# Designing a minibinder against NifU

The target was the nitrogen fixation protein NifU from Microvirga, or possibly one domain of it.

Target sequence: MLNEIYSRRILELAADIPHLGRLPDADASATARSKLCGSTVTVDVKLDRNVVTAFAHDVKACALGQASSSIMGRHVIGSTVEELRGLRETATHLLKSGGEAPLGKWEDLKVLEPLRDYKARHASILLTFDAVVDAINQIEARRDQGGE

The starting minibinder had 90 residues: SRRERLALEIYAELIEYMREYAEFRPPEERRELLAAADEMERRLRGGASSEEMRRHVRRDRLLARIFDFLLPMLGEEGALVEAPLEEEAQ

This is the structural model for those sequences.
């Protein structure tokens, strides 16, 4: 059973996910999938230099995965590639290694703290972070091939 | 039994998560969720077994979806409500 305060925020986040859908002119798209439960998150990302300028996602996940995608959707536009890579590391360490939630912009990650003990759920929770970094890597790989 | 009592407690927790989730939903969906939660509670108070509760959830399309959606919030104890666990194995 999760802490009552975190449970309420998780349900609130899962009920209101920004940017649901697909972005037809994305610079890259990526899908992350949990083999254990079959959850998927597909993200569509546009970058101008190192900043996300447009975002959409298709989220097929339980309440916990939907809450994670909601956190991403609320702040991803305007975030830098470096920030989003750091975010993935922070979320991973929070769940797997006892790391602390960040302050400020991404502070809603603190709702994941009680989930450290629910290891079967970690893959579902992390899909959005993995998918965003994957999409960013695709864009950067294409730029490297074209000399940009 | 101890397993039976724990399973019934998990259904009670699911009912409370359904009501809490309903607070964040549009009015039509909220009404459906609250009505479903009330029906589960009536069955529970009426003495339904954990097996009867599981069958009720499986037969109702809304309950099946919301159950799968919310079950991970119950942690690992949620496994007690997935299936008859050891009827043949023990």
């Amino acid at each position: 059973m999760l802490n009552e305060i975190y449970s309420r925020r998780i349900l609130e986040l899962a009920a209101d996910i920004p940017h649901l859908g697909r972005l037809p002119d994305a610079d890259a798209s990526a899908t992350a999938r949990s083999k254990l439960c079959g959850s998927t998150v597909t993200v569509d990302v546009k970058l101008d230099r190192n900043v996300v300028t447009a975002f959409a996602h298709d989220v097929k996940a339980c309440a916990l995965g939907q809450a994670s995608s909601s956190i991403m959707g609320r702040h991803v536009i305007g975030s830098t590639v470096e920030e989003l890579r750091g975010l993935r590391e922070t979320a991973t360490h929070l769940l797997k290694s006892g790391g602390e939630a960040p302050l400020g912009k991404w502070e809603d990650l603190k709702v994941l703290e009680p989930l450290r003990d629910y290891k079967a759920r970690h893959a579902s929770i992390l899909l959005t972070f993995d998918a965003v970094v994957d999409a960013i890597n695709q864009i950067e790989a294409r730029r490297d091939q074209g000399g940009e | 039994s101890r397993r039976e009592r724990l399973a019934l407690e998990i259904y009670a927790e699911l009912i409370e998560y359904m009501r809490e989730y309903a607070e964040f939903r549009p009015p039509e969906e909220r009404r459906e969720l609250l009505a479903a939660a009330d029906e589960m509670e009536r069955r529970l108070r009426g003495g339904a077994s954990s097996e009867e509760m599981r069958r009720h959830v499986r037969r109702d399309r809304l309950l099946a979806r919301i159950f799968d959606f919310l079950l991970p919030m119950l942690g690992e104890e949620g496994a007690l409500v997935e299936a008859p666990l050891e009827e043949e194995a023990q």

Its site ran along the target's N-terminal stretch, from M1 to A15, and included the region around target C62 and A63 as well as target R121. All structures and binding outcomes here were computed, not measured. Each candidate was built from and compared with the best design so far, called the parent sequence. Replacements always refer to the binder.

## 1. E20N+Y21D+F69V

Binder E20 and Y21 lay against the target helix carrying R8, L11 and A15, while binder F69 touched target C62, A63 and Q66. For predicted binding, these replacements were very harmful. No reliable pose emerged, perhaps because shorter side chains left both patches poorly covered.

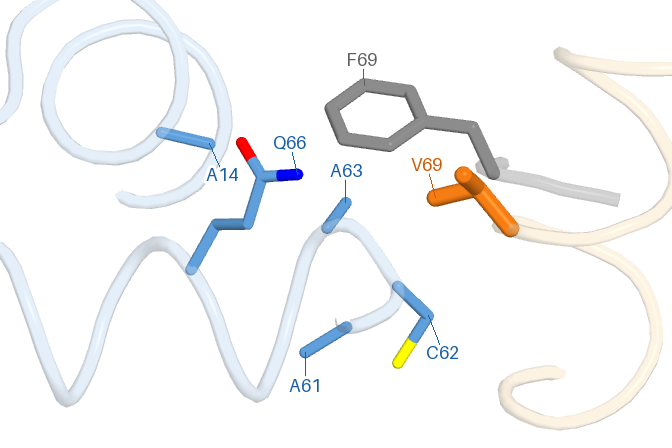
F69V on the parent pose near target C62, A63 and Q66, with the old side chain gray, the new one orange and target residues blue. Dashes in these pictures mark polar contacts in a single prediction; a bond that most other predictions lack is treated as absent in the text.

## 2. M73T+G75Q+A83I

Binder M73 contacted target L2, S7, I10, L11 and A63. Binder G75 grazed target Y118 and R121, and A83 had no lasting partner. The resulting binder was predicted to be far looser than the parent sequence. Its placement was uncertain, and no single replacement could be blamed.

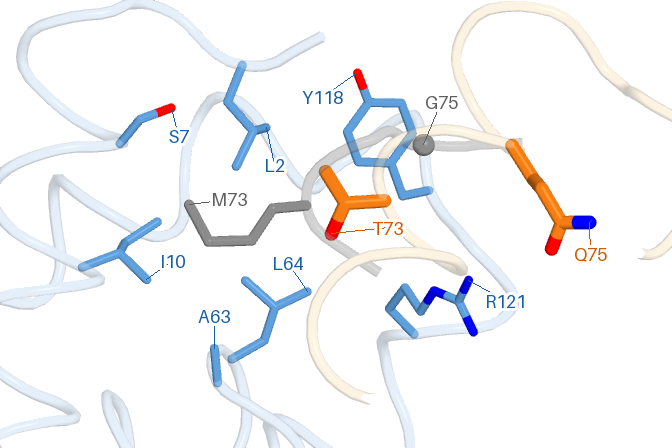
M73T+G75Q on the parent pose near target L2, I10, A63 and R121.

## 3. E13W+E20M+E23W+G75F

Binder E13 touched target M1, E20 rested on target R8 and L11, E23 formed a salt bridge with target R8, and G75 made only glancing contact. Binding was expected to decrease sharply. No dependable complex formed. Removing acidic groups near the target arginine and adding bulky rings may both have hurt.

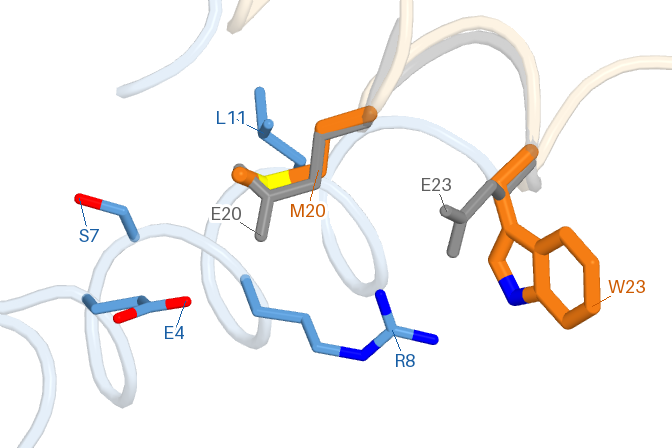
E20M+E23W on the parent pose near target R8 and L11.

## 4. Y17R+Y21H+F24M+D68R

Binder Y17 hydrogen-bonded to target S7, Y21 and F24 together covered target R8, L11, E12 and A15, and D68 brushed target C62. The modeled effect on binding was severely harmful, and the pose was unresolved. More polar or flexible side chains plausibly fitted the nonpolar surface of target L11 and A15 less well.

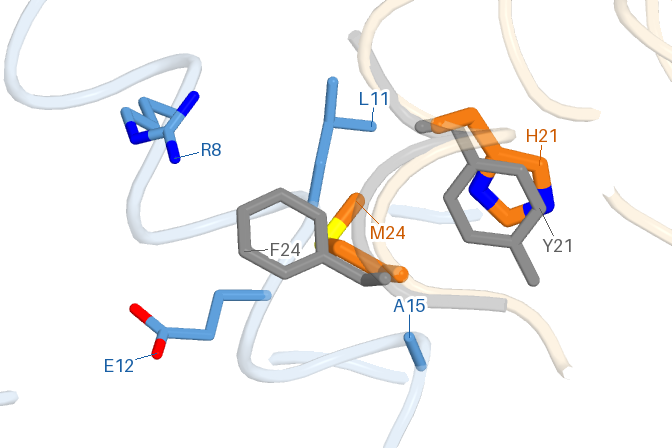
Y21H+F24M on the parent pose near target R8, L11, E12 and A15.

## 5. E13W+E20Y+F24H+G75F

Binder E13 met target M1, E20 and F24 shared target R8 and L11, and G75 skimmed target Y118 and R121. This candidate was a much looser binder in the prediction, with no trustworthy pose. It shared E13W+G75F with candidate 3, which made that pair suspect, although F24H also put a polar ring on a largely nonpolar patch.

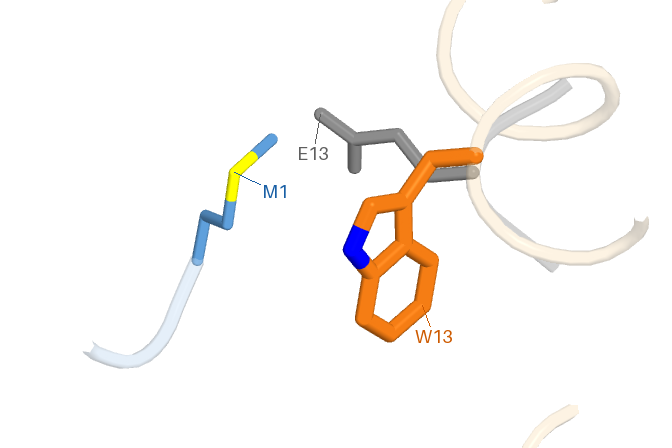
E13W on the parent pose beside target M1.

## 6. D68E+F69Q+L70I+L71V

Binder F69 lay against target C62, A63 and Q66, with a backbone hydrogen bond to A63. Its neighbors D68, L70 and L71 touched the target only lightly. Binding was expected to fall steeply, and the binder found no clear position. Glutamine may have supplied too little nonpolar surface, or the beta-branched replacements may have strained the end of binder helix 4.

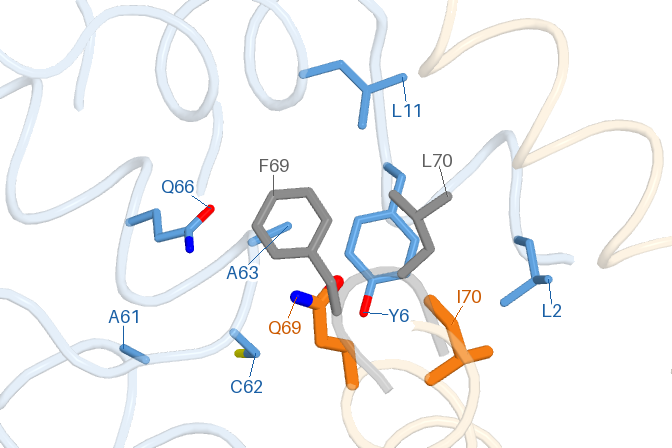
F69Q+L70I near target L11, C62, A63 and Q66.

## 7. E13R+Y17V+R25W+L71E

Binder E13 contacted target M1, Y17 and R25 hydrogen-bonded to target S7 and the A15 backbone respectively, and L71 grazed target R121. For computed binding, the combination was strongly detrimental. Without a credible pose the cause stayed open, though the charge reversal beside the target's N-terminus was one possibility.

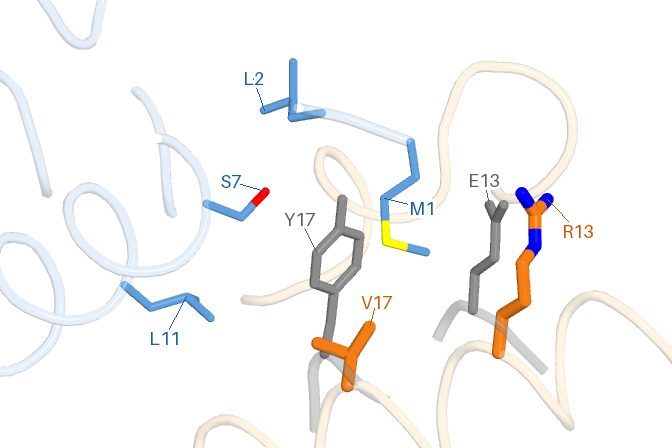
E13R+Y17V near target M1, L2, S7 and L11.

## 8. E20G+R25F+F69V+L74Q

Binder E20 touched target R8 and L11, R25 bonded to the target A15 backbone, F69 covered target C62, A63 and Q66, and L74 brushed target M1. The result was a far looser predicted binder with no settled pose. Glycine may have destabilized binder helix 1, and F69V, as in candidate 1, removed considerable bulk.

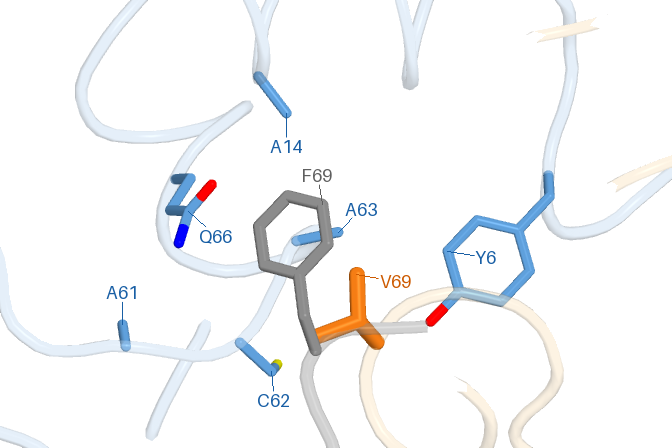
F69V near target C62, A63 and Q66.

## 9. Y17V+E20I+M73T+E82D

Binder Y17 bonded to target S7, E20 rested on target R8 and L11, M73 reached target L2, S7, I10, L11 and A63, and E82 had no persistent contact. Binding was expected to increase, and this candidate became the parent sequence.

The pose shifted. Binder V17 packed against target Y6 and L11, I20 retained target R8 and L11, and D82 formed a salt bridge with target R121. Binder E13 gained hydrogen bonds to the backbone of target M1 and L2, while T73 only skimmed target C37 and R121. Compact nonpolar side chains probably suited the leucine surface, although no replacement was isolated. Y17V and M73T had each appeared in a poorly scoring candidate, so their context evidently mattered.

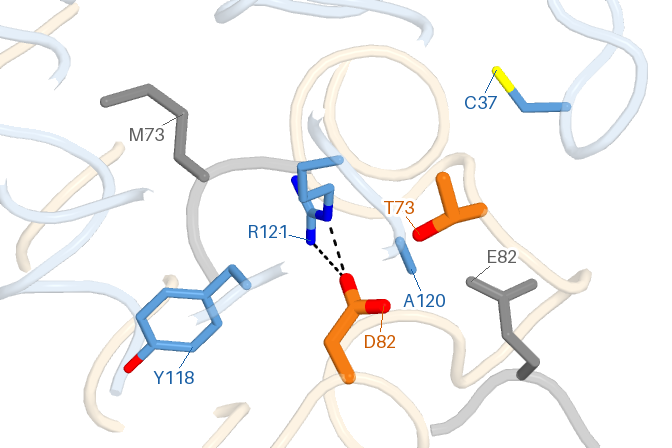
M73T+E82D near target C37 and R121, with the old binder laid onto the new pose.

## 10. E13Y+D68L+L70Y+L74F

Binder E13 now bonded to the backbone of target M1 and L2, and L70 packed on target Y6 and bonded to it through its own backbone. Binder D68 and L74 barely reached target C62 and L36, respectively. These replacements were predicted to be very harmful, leaving no convincing pose. Tyrosine probably could not reproduce the glutamate's hydrogen bonds, and the added rings may have crowded the interface.

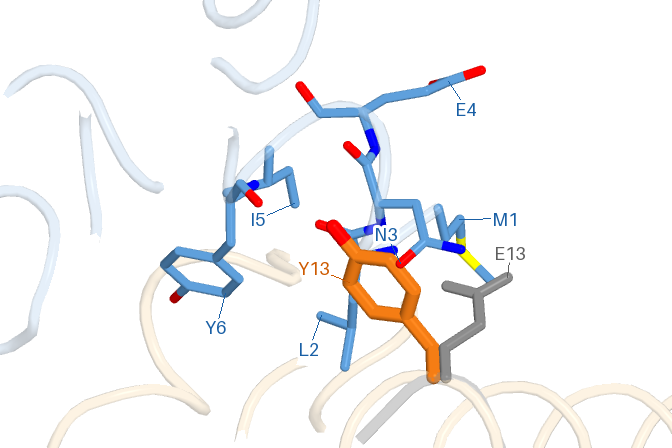
E13Y on the parent pose near target M1, L2 and N3.

## 11. L14Y+Y21E+L70A

Binder L14 contacted target L2, Y21 covered target L11 and A15, and L70 lay against target Y6. The modeled binder was much looser than the parent sequence and could not be placed reliably. As in candidate 1, an acid faced nonpolar target residues from position 21, and alanine likely offered target Y6 too little surface.

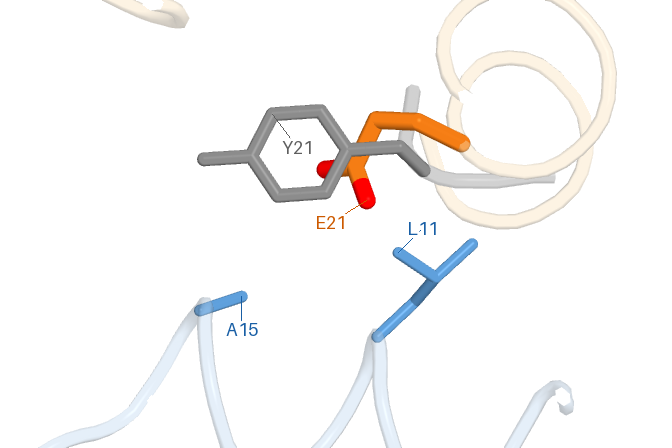
Y21E near target L11 and A15.

## 12. L6A+R25F+T73D

Binder L6 grazed target M1, R25 bonded to the target A15 backbone, and T73 lightly touched target C37 and R121. Binding was expected to stay about level, and the parent sequence was kept. Binder F25 packed on target A15, perhaps offsetting the lost hydrogen bond. Binder A6 made no steady contact, and D73 brushed target L36 and C37 without pairing with R121.

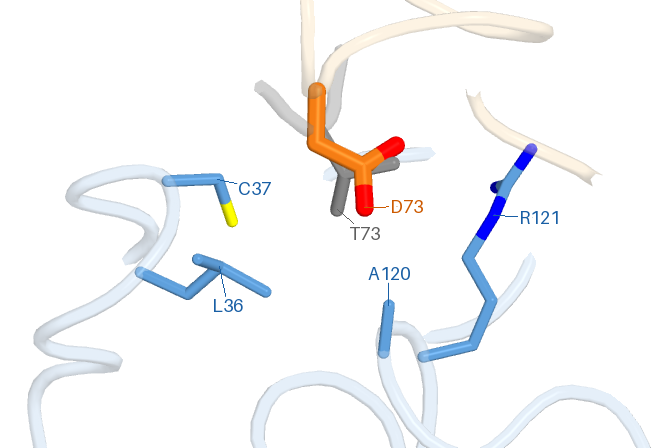
T73D near target L36, C37 and R121.

## 13. F69M+L71G+G75Q

Binder F69 touched target A14, C62, A63 and Q66, L71 packed on target L2, and G75 had no regular partner. For predicted binding, the replacements were beneficial, and this candidate became the parent sequence.

Binder M69 kept target A63 and Q66, including the backbone bond to A63, and took over from L70 the backbone bond to target Y6. The backbone of binder G71 bonded to target R121, while Q75 barely met target A120. Binder T73 now packed on target R121, and E76 on target M1. Methionine may have preserved the nonpolar reach that valine and glutamine lacked while glycine let the loop adjust, but their effects were not separated.

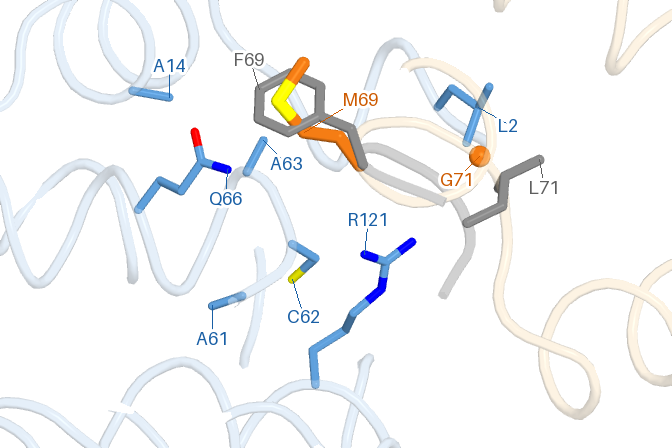
F69M+L71G near target A63, Q66 and R121.

## 14. E16Q+M53L+R58E

Binder E16 hydrogen-bonded to target N3, whereas M53 and R58, in helix 3, had no steady target contact. The predicted binder was looser than the parent sequence. Binder Q16 lost target N3, T73 lost target R121, and E76 lost both target M1 and its salt bridge to target R121. A carboxylate may have been the better acceptor for the asparagine, but the more distant losses had no clear explanation.

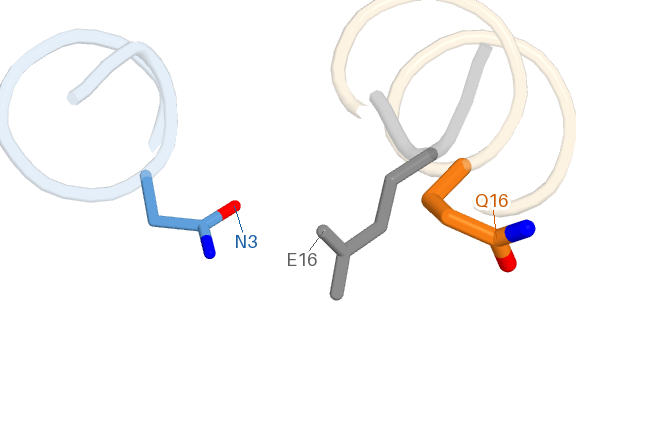
E16Q beside target N3.

## 15. M53L+L74M+A83I

None of these binder residues held a lasting target contact. Binding was expected to remain roughly level, so the parent sequence stayed. The new side chains also made no stable contacts. Since M53L was tolerated here, E16Q or R58E more likely accounted for the decline in candidate 14.

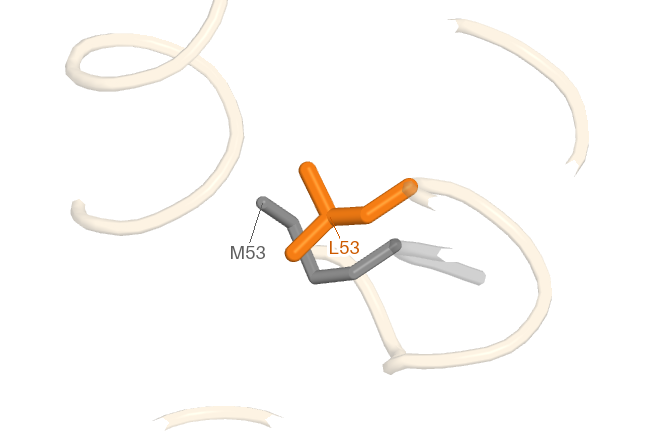
M53L, with no target residue close enough to draw.

## 16. E13L+E16L+I20Y+R25V

Binder E13, E16 and R25 hydrogen-bonded to target M1 and L2, N3, and A15, respectively, while I20 packed on target R8 and L11. For modeled binding, these replacements were highly damaging, and no reliable pose remained. Leucines could not replace the polar anchors at the target's N-terminus, which probably mattered more than position 25, where phenylalanine had been tolerated.

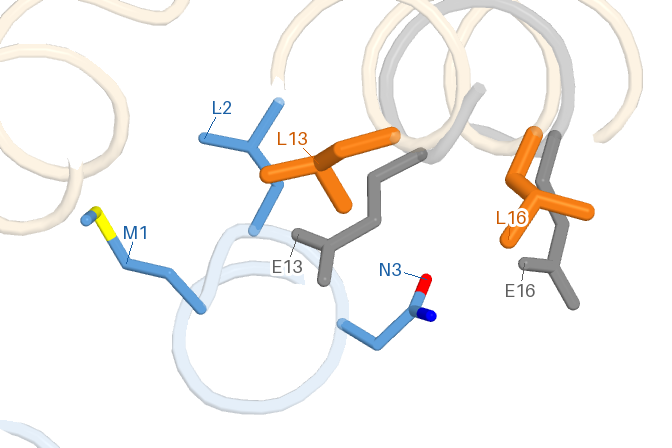
E13L+E16L on the parent pose near target M1, L2 and N3.

## What the predictions favored

The best design was candidate 13, carrying Y17V+E20I+F69M+L71G+M73T+G75Q+E82D. It was predicted to bind better than the start, with a confidently modeled interface.

Final sequence: SRRERLALEIYAELIEVMRIYAEFRPPEERRELLAAADEMERRLRGGASSEEMRRHVRRDRLLARIFDMLGPTLQEEGALVDAPLEEEAQ

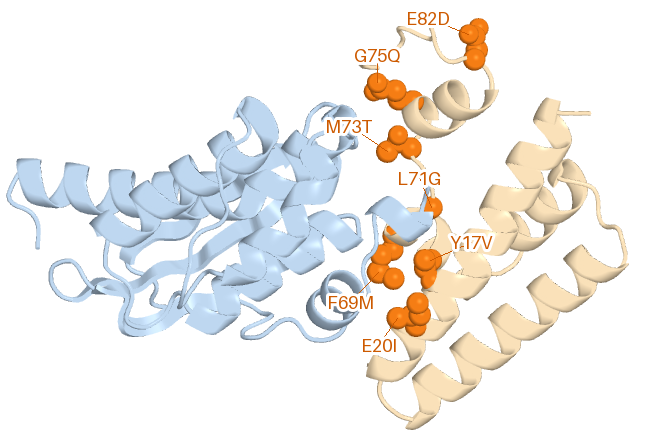
The final complex, with the target pale blue, the binder pale orange and side chains that differ from the start as orange spheres.

The predictions favored a nonpolar face on binder helix 1, with L14, V17, I20, Y21 and F24 covering target L2, Y6, L11 and A15. Polar anchors bordered it: binder E13 and E16 bonded to the target's first residues, and E23 paired with target R8.

On the other side, the favored design had a long nonpolar side chain at binder position 69 against target A63 and Q66, and leucine at 70 against target Y6. The backbone of binder G71, the side chain of T73 and the acidic E76 engaged target R121.

Because replacements always came in groups, the warnings are inferences. The predictions disfavored combinations that removed the glutamates at binder positions 13, 16 or 23, replaced the aromatic residues at 21 or 24, or put valine or glutamine at 69.